The binder covers a stretch of a DUF4142 domain-containing protein from Burkholderiales where largely nonpolar helices meet loops rich in charged residues. Every structure and binding effect described here is a computed prediction, and none is an experimental finding.

Target: MNRLIATFLLALGLAASPAFAQSDFQRHALTVDMLQKYKAASLDLKKSIKKKDDGGDKDGMTTDELVKELDATPGVKPILAKHGMTSRSYALTTLALFQAGFYLMMESSMDKKKGAELLASYPAETRGNIALLRKNPQLLKGMED

The starting design is a minibinder with two helices: SEKERLKAILKLMEPILEAIREILNEAERGGSGISEEELEFIKYVYRMLAFFYRRLERRLRRQ

Modelled complex:
């Protein structure tokens, strides 16, 4: 735990990487319904898309780059549509969920004042996403592998 | 330069990924006191950090 504090504080700088410079996912408000669809779609993709790697030479990290890759991957768009999602809503949900989840994991390891300053720097939607996950940690159950 | 920034970010992410892996290994042995919900949360964050690490590494190779 103790060595994680310094490491996780440095990781907060990574949240400001080029992948997170886009503000569109920070304005994407999560809901319980959306996360349930996201979880179902993610499990279906894992089951239905042949596992070998995460797309060979793919290096997309922005919303637009991820959408382009999802649209170009055979079988993905129909599976997302089956679960009521588009490539864009899936990409936005992925990035918004990661940012909120990363903050929550780091929260107890940050100086209380620095944590509050970082939280205050986020758009209202991102702060709402963090609050949603804090109240509903069960929503992440069964997403990982 | 972007190349040097990418290298620096990757070097920062490596010990973070290692530290989280150690937490997950300890929890698997049952000695950590981490709840099932907390464990699922930590696993998700680990998966996403690994995803971005691979993406950054590929972007560095294309510099």
């Amino acid at each position: 735990m103790n060595r994680l504090i310094a490491t996780f504080l440095l990781a907060l700088g990574l949240a400001a990487s080029p992948a997170f410079a886009q503000s569109d996912f920070q304005r994407h408000a999560l809901t319980v319904d959306m996360l349930q669809k996201y979880k179902a779609a993610s499990l279906d993709l894992k089951k239905s898309i042949k596992k070998k790697d995460d797309g060979g030479d793919k290096d997309g990290m922005t919303t637009d780059e991820l959408v382009k890759e999802l649209d170009a991957t055979p079988g993905v768009k129909p599976i997302l549509a089956k679960h009521g999602m588009t490539s864009r809503s899936y990409a936005l949900t992925t990035l918004a969920l990661f940012q909120a989840g990363f903050y929550l994991m780091m929260e107890s390891s940050m100086d209380k004042k620095k944590g509050a300053e970082l939280l205050a720097s986020y758009p209202a939607e991102t702060r709402g996403n963090i609050a949603l996950l804090r109240k509903n940690p069960q929503l992440l159950k069964g997403m990982e592998d | 330069s972007e190349k040097e920034r990418l290298k620096a970010i990757l070097k920062l992410m490596e010990p973070i990924l290692e530290a989280i892996r150690e937490i997950l290994n300890e929890a698997e042995r049952g000695g950590s006191g981490i709840s099932e919900e907390e464990l699922e949360f930590i696993k998700y964050v680990y998966r996403m950090l690994a995803f971005f690490y691979r993406r950054l590494e590929r972007r560095l190779r294309r510099q």

Each mutant is compared with the parent sequence, meaning the best design so far. The starting design has no reliable placement on the target.

## Mutant 1: Arg55

Against the parent sequence, p.Arg55Lys likely loses on binding. Lysine keeps the positive charge on the binder's second helix but offers fewer hydrogen-bond donors. Neither version docks convincingly, so the cause is unclear and the starting design stays.

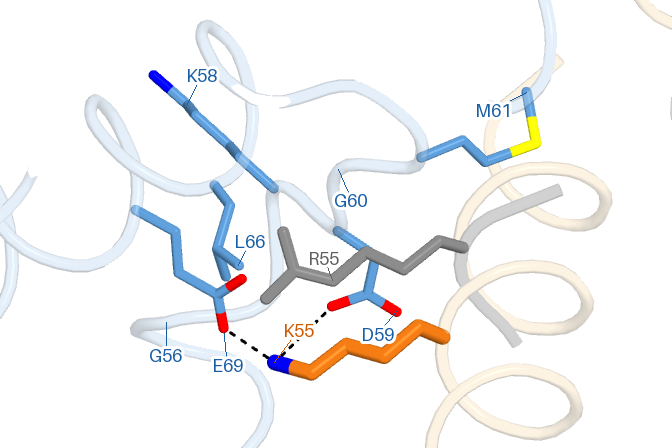
Binder substitution p.Arg55Lys near target Lys58, Asp59 and Glu69, with the old side chain gray, the new one orange and target residues blue. Here and below, any dashes link polar atoms that lie close in one sampled model; some don't hold up in repeat predictions, and the text doesn't count them.

## Mutant 2: Met48

Versus the parent sequence, the p.Met48Ala variant is probably the weaker binder. Alanine strips a flexible, nonpolar side chain from the second helix. That could cost packing, but there is no trustworthy complex to check.

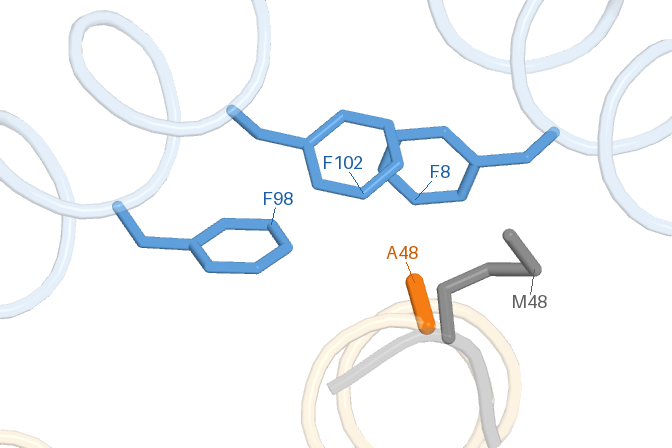
p.Met48Ala with target Phe8, Phe98 and Phe102, the old binder overlaid on the new pose.

## Mutant 3: Leu12

Assuming the binder acquires p.Leu12Ile, the complex is predicted to be about as stable as before. This first-helix swap preserves size and hydrophobicity. The binding mode remains uncertain, and leucine stays.

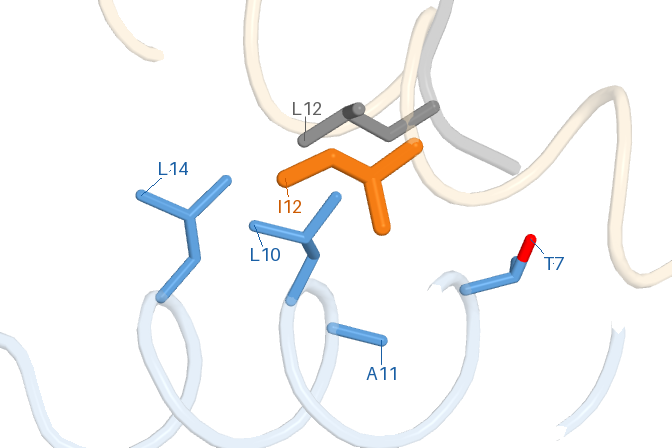
p.Leu12Ile with target Thr7, Leu10 and Leu14.

## Mutant 4: Arg62

If p.Arg62Tyr is made, binding is likely to be poorer. A neutral aromatic ring replaces a positive charge at the end of the second helix. Charge may matter here, though neither placement is firm enough to tell.

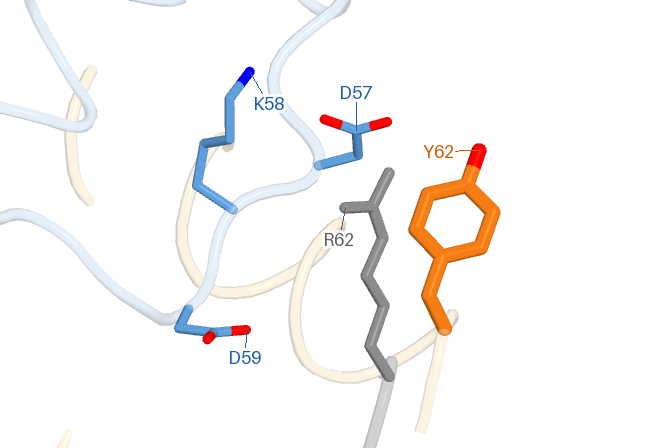
p.Arg62Tyr with target Asp57, Lys58 and Asp59.

## Mutant 5: Glu22

The binder bearing p.Glu22Leu is predicted to perform much like the parent sequence. Trading an acid for a hydrophobic side chain on the first helix leaves the docking unresolved, and glutamate is kept.

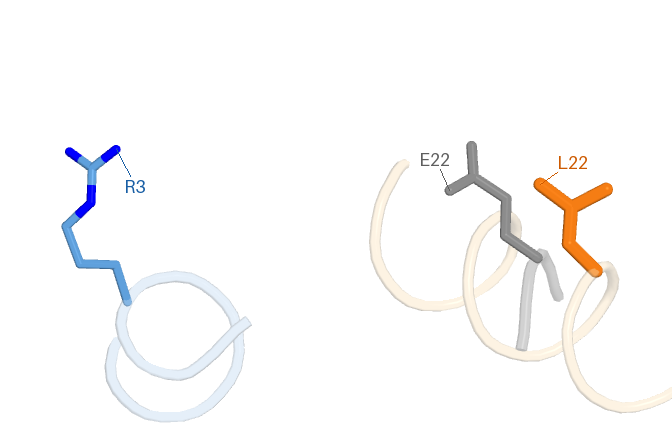
p.Glu22Leu with target Arg3.

## Mutant 6: Phe52

Modelling places p.Phe52Leu below the parent sequence. Leucine keeps this second-helix position nonpolar but lacks the broad, flat ring. No dependable contacts show whether that explains the drop.

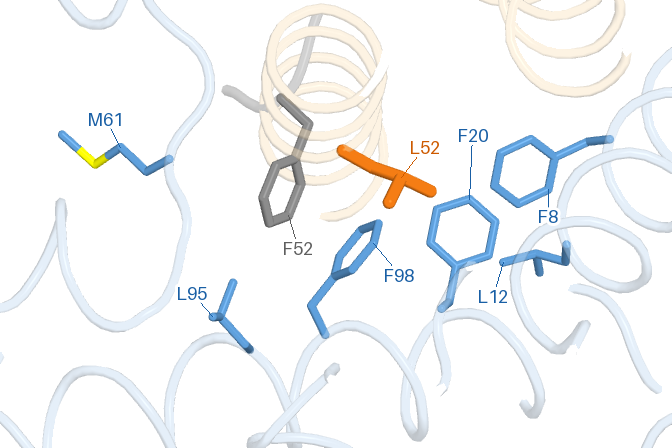
p.Phe52Leu with target Met61, Leu95 and Phe98.

## Mutant 7: Met13, Ala19 and Phe52

Against the parent sequence, p.Met13Leu/p.Ala19Ile/p.Phe52Met likely loses on binding. The first helix gains branched side chains while the second trades a ring for a flexible chain. With the substitutions combined and the placement doubtful, none can be blamed alone.

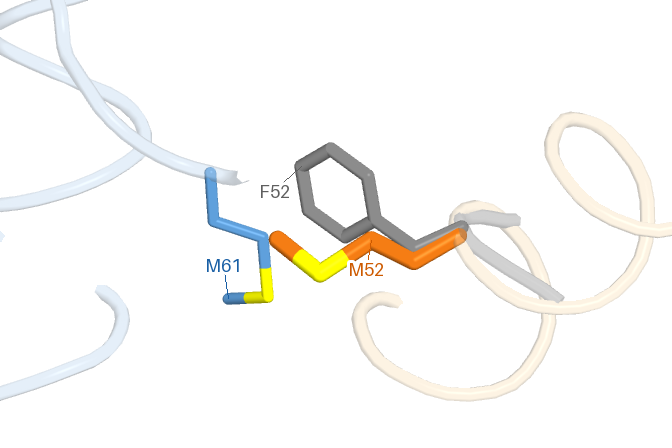
p.Phe52Met with target Met61, the old binder overlaid on the new pose.

## Mutant 8: Phe52, Arg55 and Arg58

The p.Phe52Ile/p.Arg55Asn/p.Arg58Ser variant is probably a weaker binder than the parent sequence. The second helix loses a ring and two positive charges, gaining residues less inclined to form helices. Without a credible complex, these effects cannot be separated.

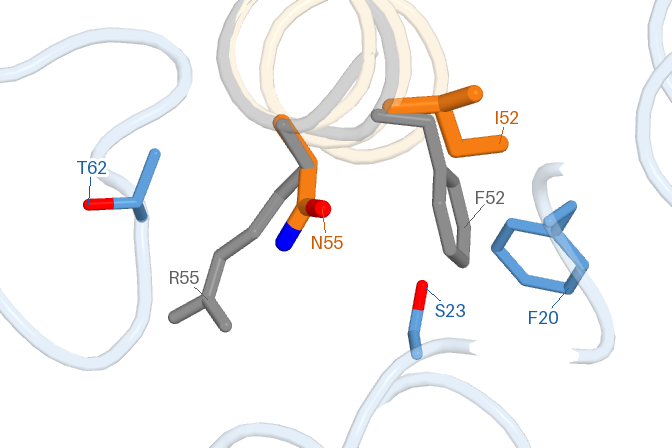
p.Phe52Ile/p.Arg55Asn with target Phe20, Ser23 and Thr62, the old binder overlaid on the new pose.

## Mutant 9: Glu37, Glu40 and Arg58

Assuming the binder acquires p.Glu37Ile/p.Glu40Asp/p.Arg58Phe, the complex is expected to be less stable. Two charged residues on the second helix turn hydrophobic, while position 40 keeps its charge on a shorter side chain. The uncertain docking singles out no cause.

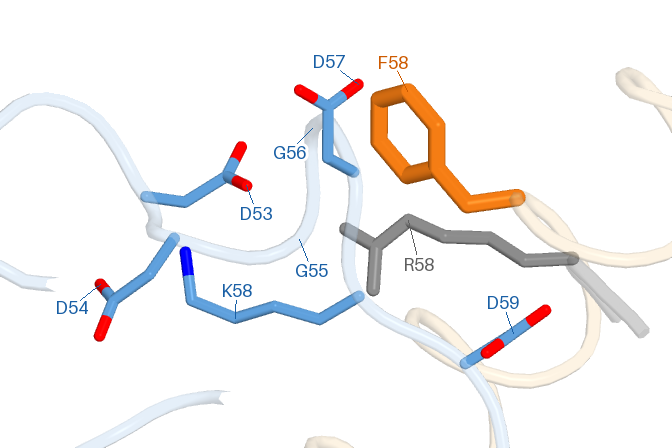
p.Arg58Phe beside the target loop from Asp53 to Asp59.

## Mutant 10: Phe51

If p.Phe51Leu is made, binding is likely to be poorer. This shrinks another aromatic residue on the second helix, again without reliable contacts to account for the result.

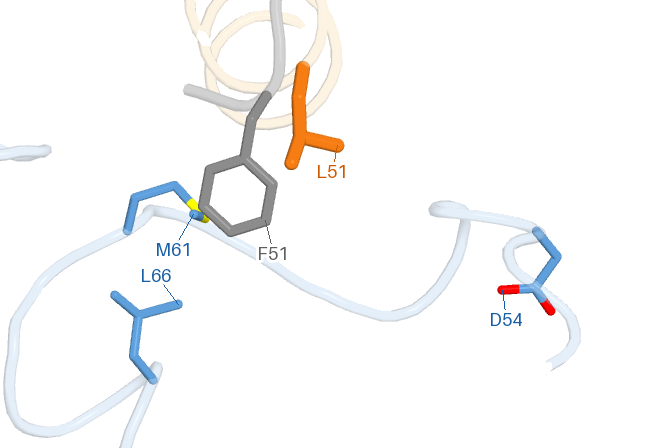
p.Phe51Leu with target Asp54, Met61 and Leu66.

## Mutant 11: Arg58

The binder bearing p.Arg58Val is predicted to underperform the parent sequence. Valine is short, uncharged and less suited to a helix. Serine and phenylalanine here also appear in losing mutants, suggesting that arginine is useful, although none docks clearly.

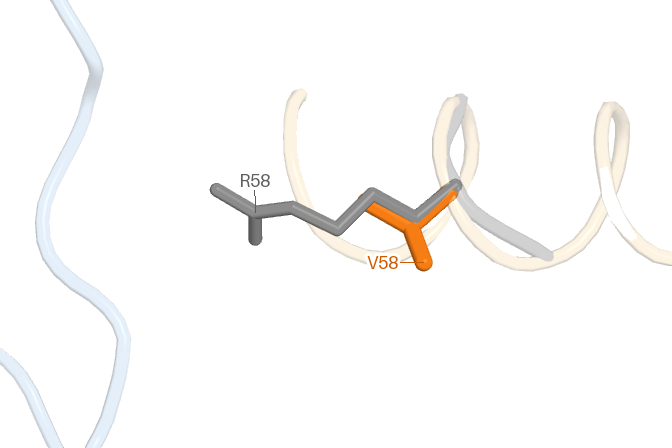
p.Arg58Val, the old binder overlaid on the new pose, with no target residue close enough to draw.

## Mutant 12: Phe52

The computed ranking puts p.Phe52Ala below the parent sequence. The placement is still unsettled, but both leucine and alanine lose as single substitutions, so the size or shape of phenylalanine probably matters.

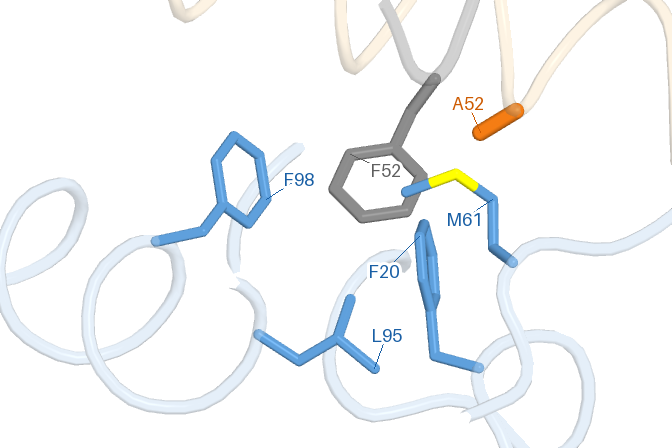
p.Phe52Ala with target Met61, Leu95 and Phe98.

## Mutant 13: Ile20

Against the parent sequence, p.Ile20Gly likely loses on binding. Glycine removes a hydrophobic side chain and may loosen the first helix. No firm complex distinguishes those explanations, and the starting design remains the parent sequence.

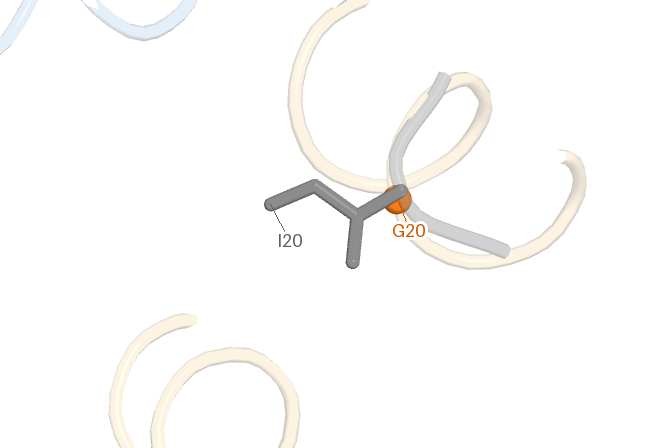
p.Ile20Gly, the old binder overlaid on the new pose, with no target residue close enough to draw.

## Mutant 14: Glu40

Versus the parent sequence, the p.Glu40Ile variant is probably a far stronger binder. The design now takes a definite position, with Ile40, early in the second helix, resting against target Leu140 and Lys141.

Isoleucine can cover both the leucine and the hydrocarbon stem of the lysine. An acid there would plausibly pay for shedding its water, and might be repelled by target Glu144. That also fits the aspartate in mutant 9, although other substitutions accompany it. Ile40 is carried forward.

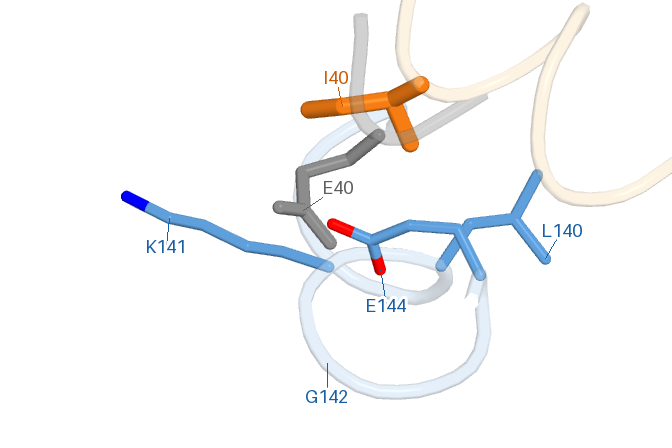
p.Glu40Ile with target Leu140, Lys141 and Glu144.

## Mutant 15: Arg47

Assuming the binder acquires p.Arg47Ser, the complex is predicted to be much less stable. Arg47 reaches from the second helix to the target's last residue, Asp145, while the shorter serine touches Glu144 instead.

The changes spread. Binder Tyr44 leaves target Glu144, and binder Arg58 loses its hydrogen bond to the backbone of target Gly56. Binder Arg55 exchanges packing against target Lys58 for a hydrogen bond to its backbone. A long, positive side chain seems to suit the acidic tail and may steady the whole helix, so Arg47 stays.

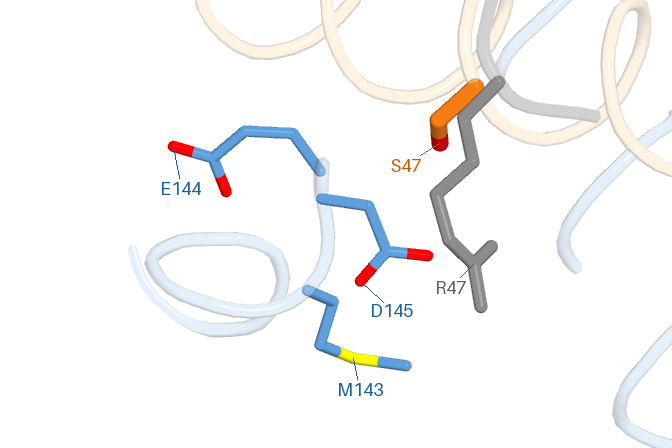
p.Arg47Ser with target Met143, Glu144 and Asp145.

## Mutant 16: Pro15, Phe41 and Tyr44

If p.Pro15Gly/p.Phe41Tyr/p.Tyr44Phe is made, binding is likely to be better. Position 15, in the first helix, has no consistent target contact either way.

On the second helix, Tyr41 keeps phenylalanine's contacts with target Leu104, Leu133 and Pro137, loses Leu140, and adds a hydrogen bond to the Leu133 backbone. Phe44 keeps target Leu97 and Leu140 but gives up Met143 and Glu144. Binder Arg55 also comes to lie against target Met61.

The new hydrogen bond could help, as could a ring without a hydroxyl between leucines, but neither is tested alone. All three substitutions enter the parent sequence.

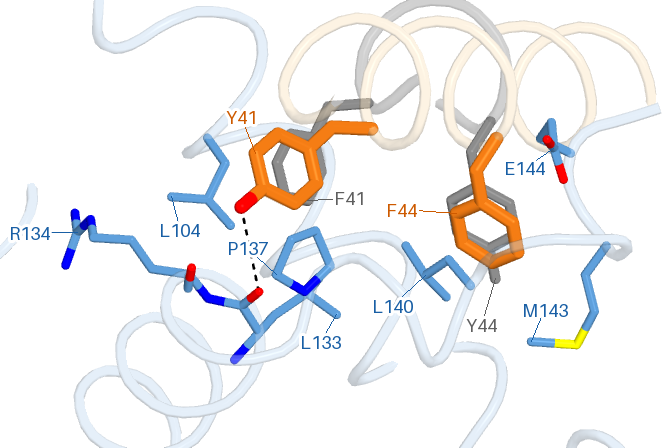
p.Phe41Tyr/p.Tyr44Phe with target Leu104, Leu133, Pro137 and Leu140.

## Mutant 17: Tyr41

The binder bearing p.Tyr41Thr is predicted to outperform the parent sequence. Threonine abandons target Leu104, Leu133 and Pro137, along with the backbone hydrogen bond, and nestles against Gly101 and Leu140.

Target Gly101 has no side chain, so a compact partner may let the helices approach more closely. The tyrosine's hydrogen bond appears dispensable, and Thr41 is kept.

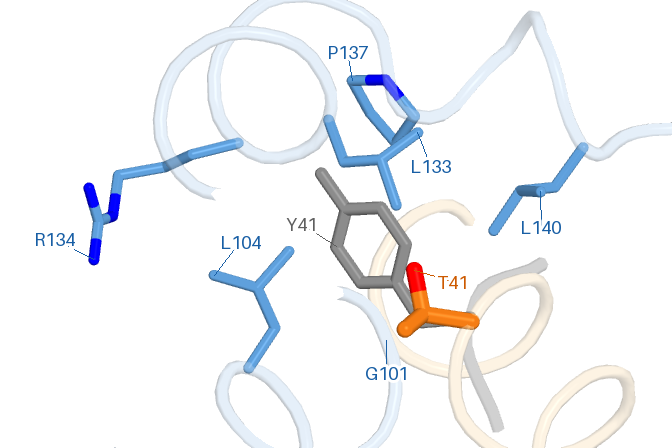
p.Tyr41Thr with target Gly101, Leu104, Leu133 and Leu140.

## Mutant 18: Glu37

Modelling places p.Glu37Leu about level with the parent sequence. Near the start of the second helix, glutamate already touches target Pro137, and leucine adds Gln138. Binder Met13 also picks up target Leu14. These contacts bring no clear predicted gain, perhaps because position 37 sits at an exposed rim, and glutamate stays.

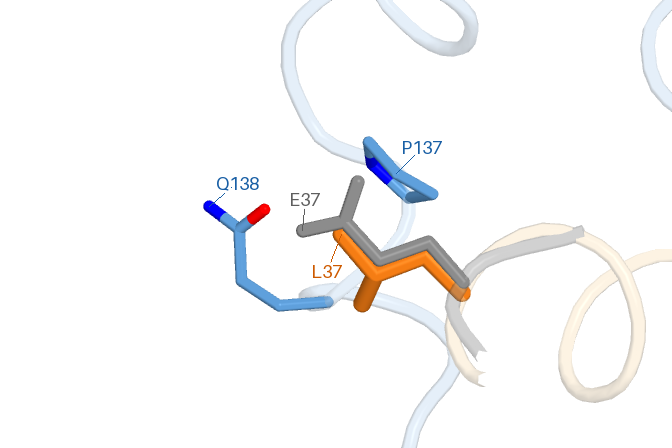
p.Glu37Leu with target Pro137 and Gln138.

## What the target wants

The best design is mutant 17, carrying p.Pro15Gly/p.Glu40Ile/p.Phe41Thr/p.Tyr44Phe. It docks convincingly and is predicted to bind far better than the starting design.

Final sequence: SEKERLKAILKLMEGILEAIREILNEAERGGSGISEEELITIKFVYRMLAFFYRRLERRLRRQ

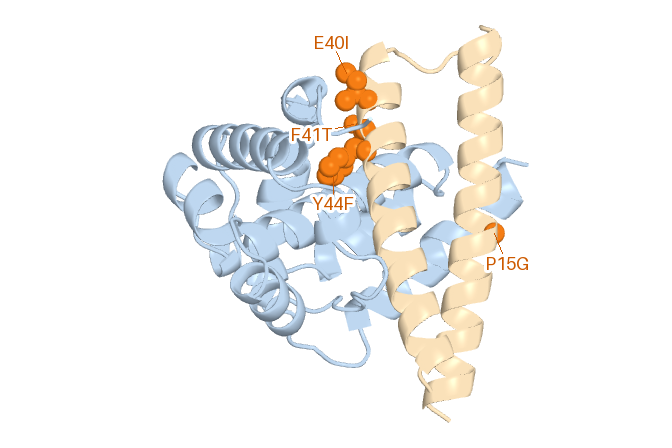
The final complex, with the target pale blue, the binder pale orange and side chains that differ from the start as orange spheres.

The predictions favor a nonpolar face along the binder's second helix. Position 40 suits a hydrophobic side chain against target Leu140, and position 41 a compact one beside Gly101. Binder Phe44 covers target Leu97 and Leu140 and, in the final complex, reaches Met143 and Glu144 again. Binder Met48, Leu49 and Phe52 surround target Phe98, while Ile20, Ile42 and Val45 meet Met105.

At the acidic margins, the models favor long, positive side chains. Binder Arg47 hydrogen-bonds to the backbone of target Asp145, despite the like charge of target Lys46 nearby. Binder Arg55, Arg59 and Arg62 form salt bridges with target Glu69, Glu65 and Asp59, respectively, and Arg58 bonds to the backbone of target Gly56 and Lys58.

The predictions argue against an acid at binder position 40, tyrosine's bulk at 41 and serine at 47. More tentatively, since those mutants never dock reliably, they discourage trimming Ile20, Met48, Phe51 or Phe52, or replacing Arg55, Arg58 or Arg62.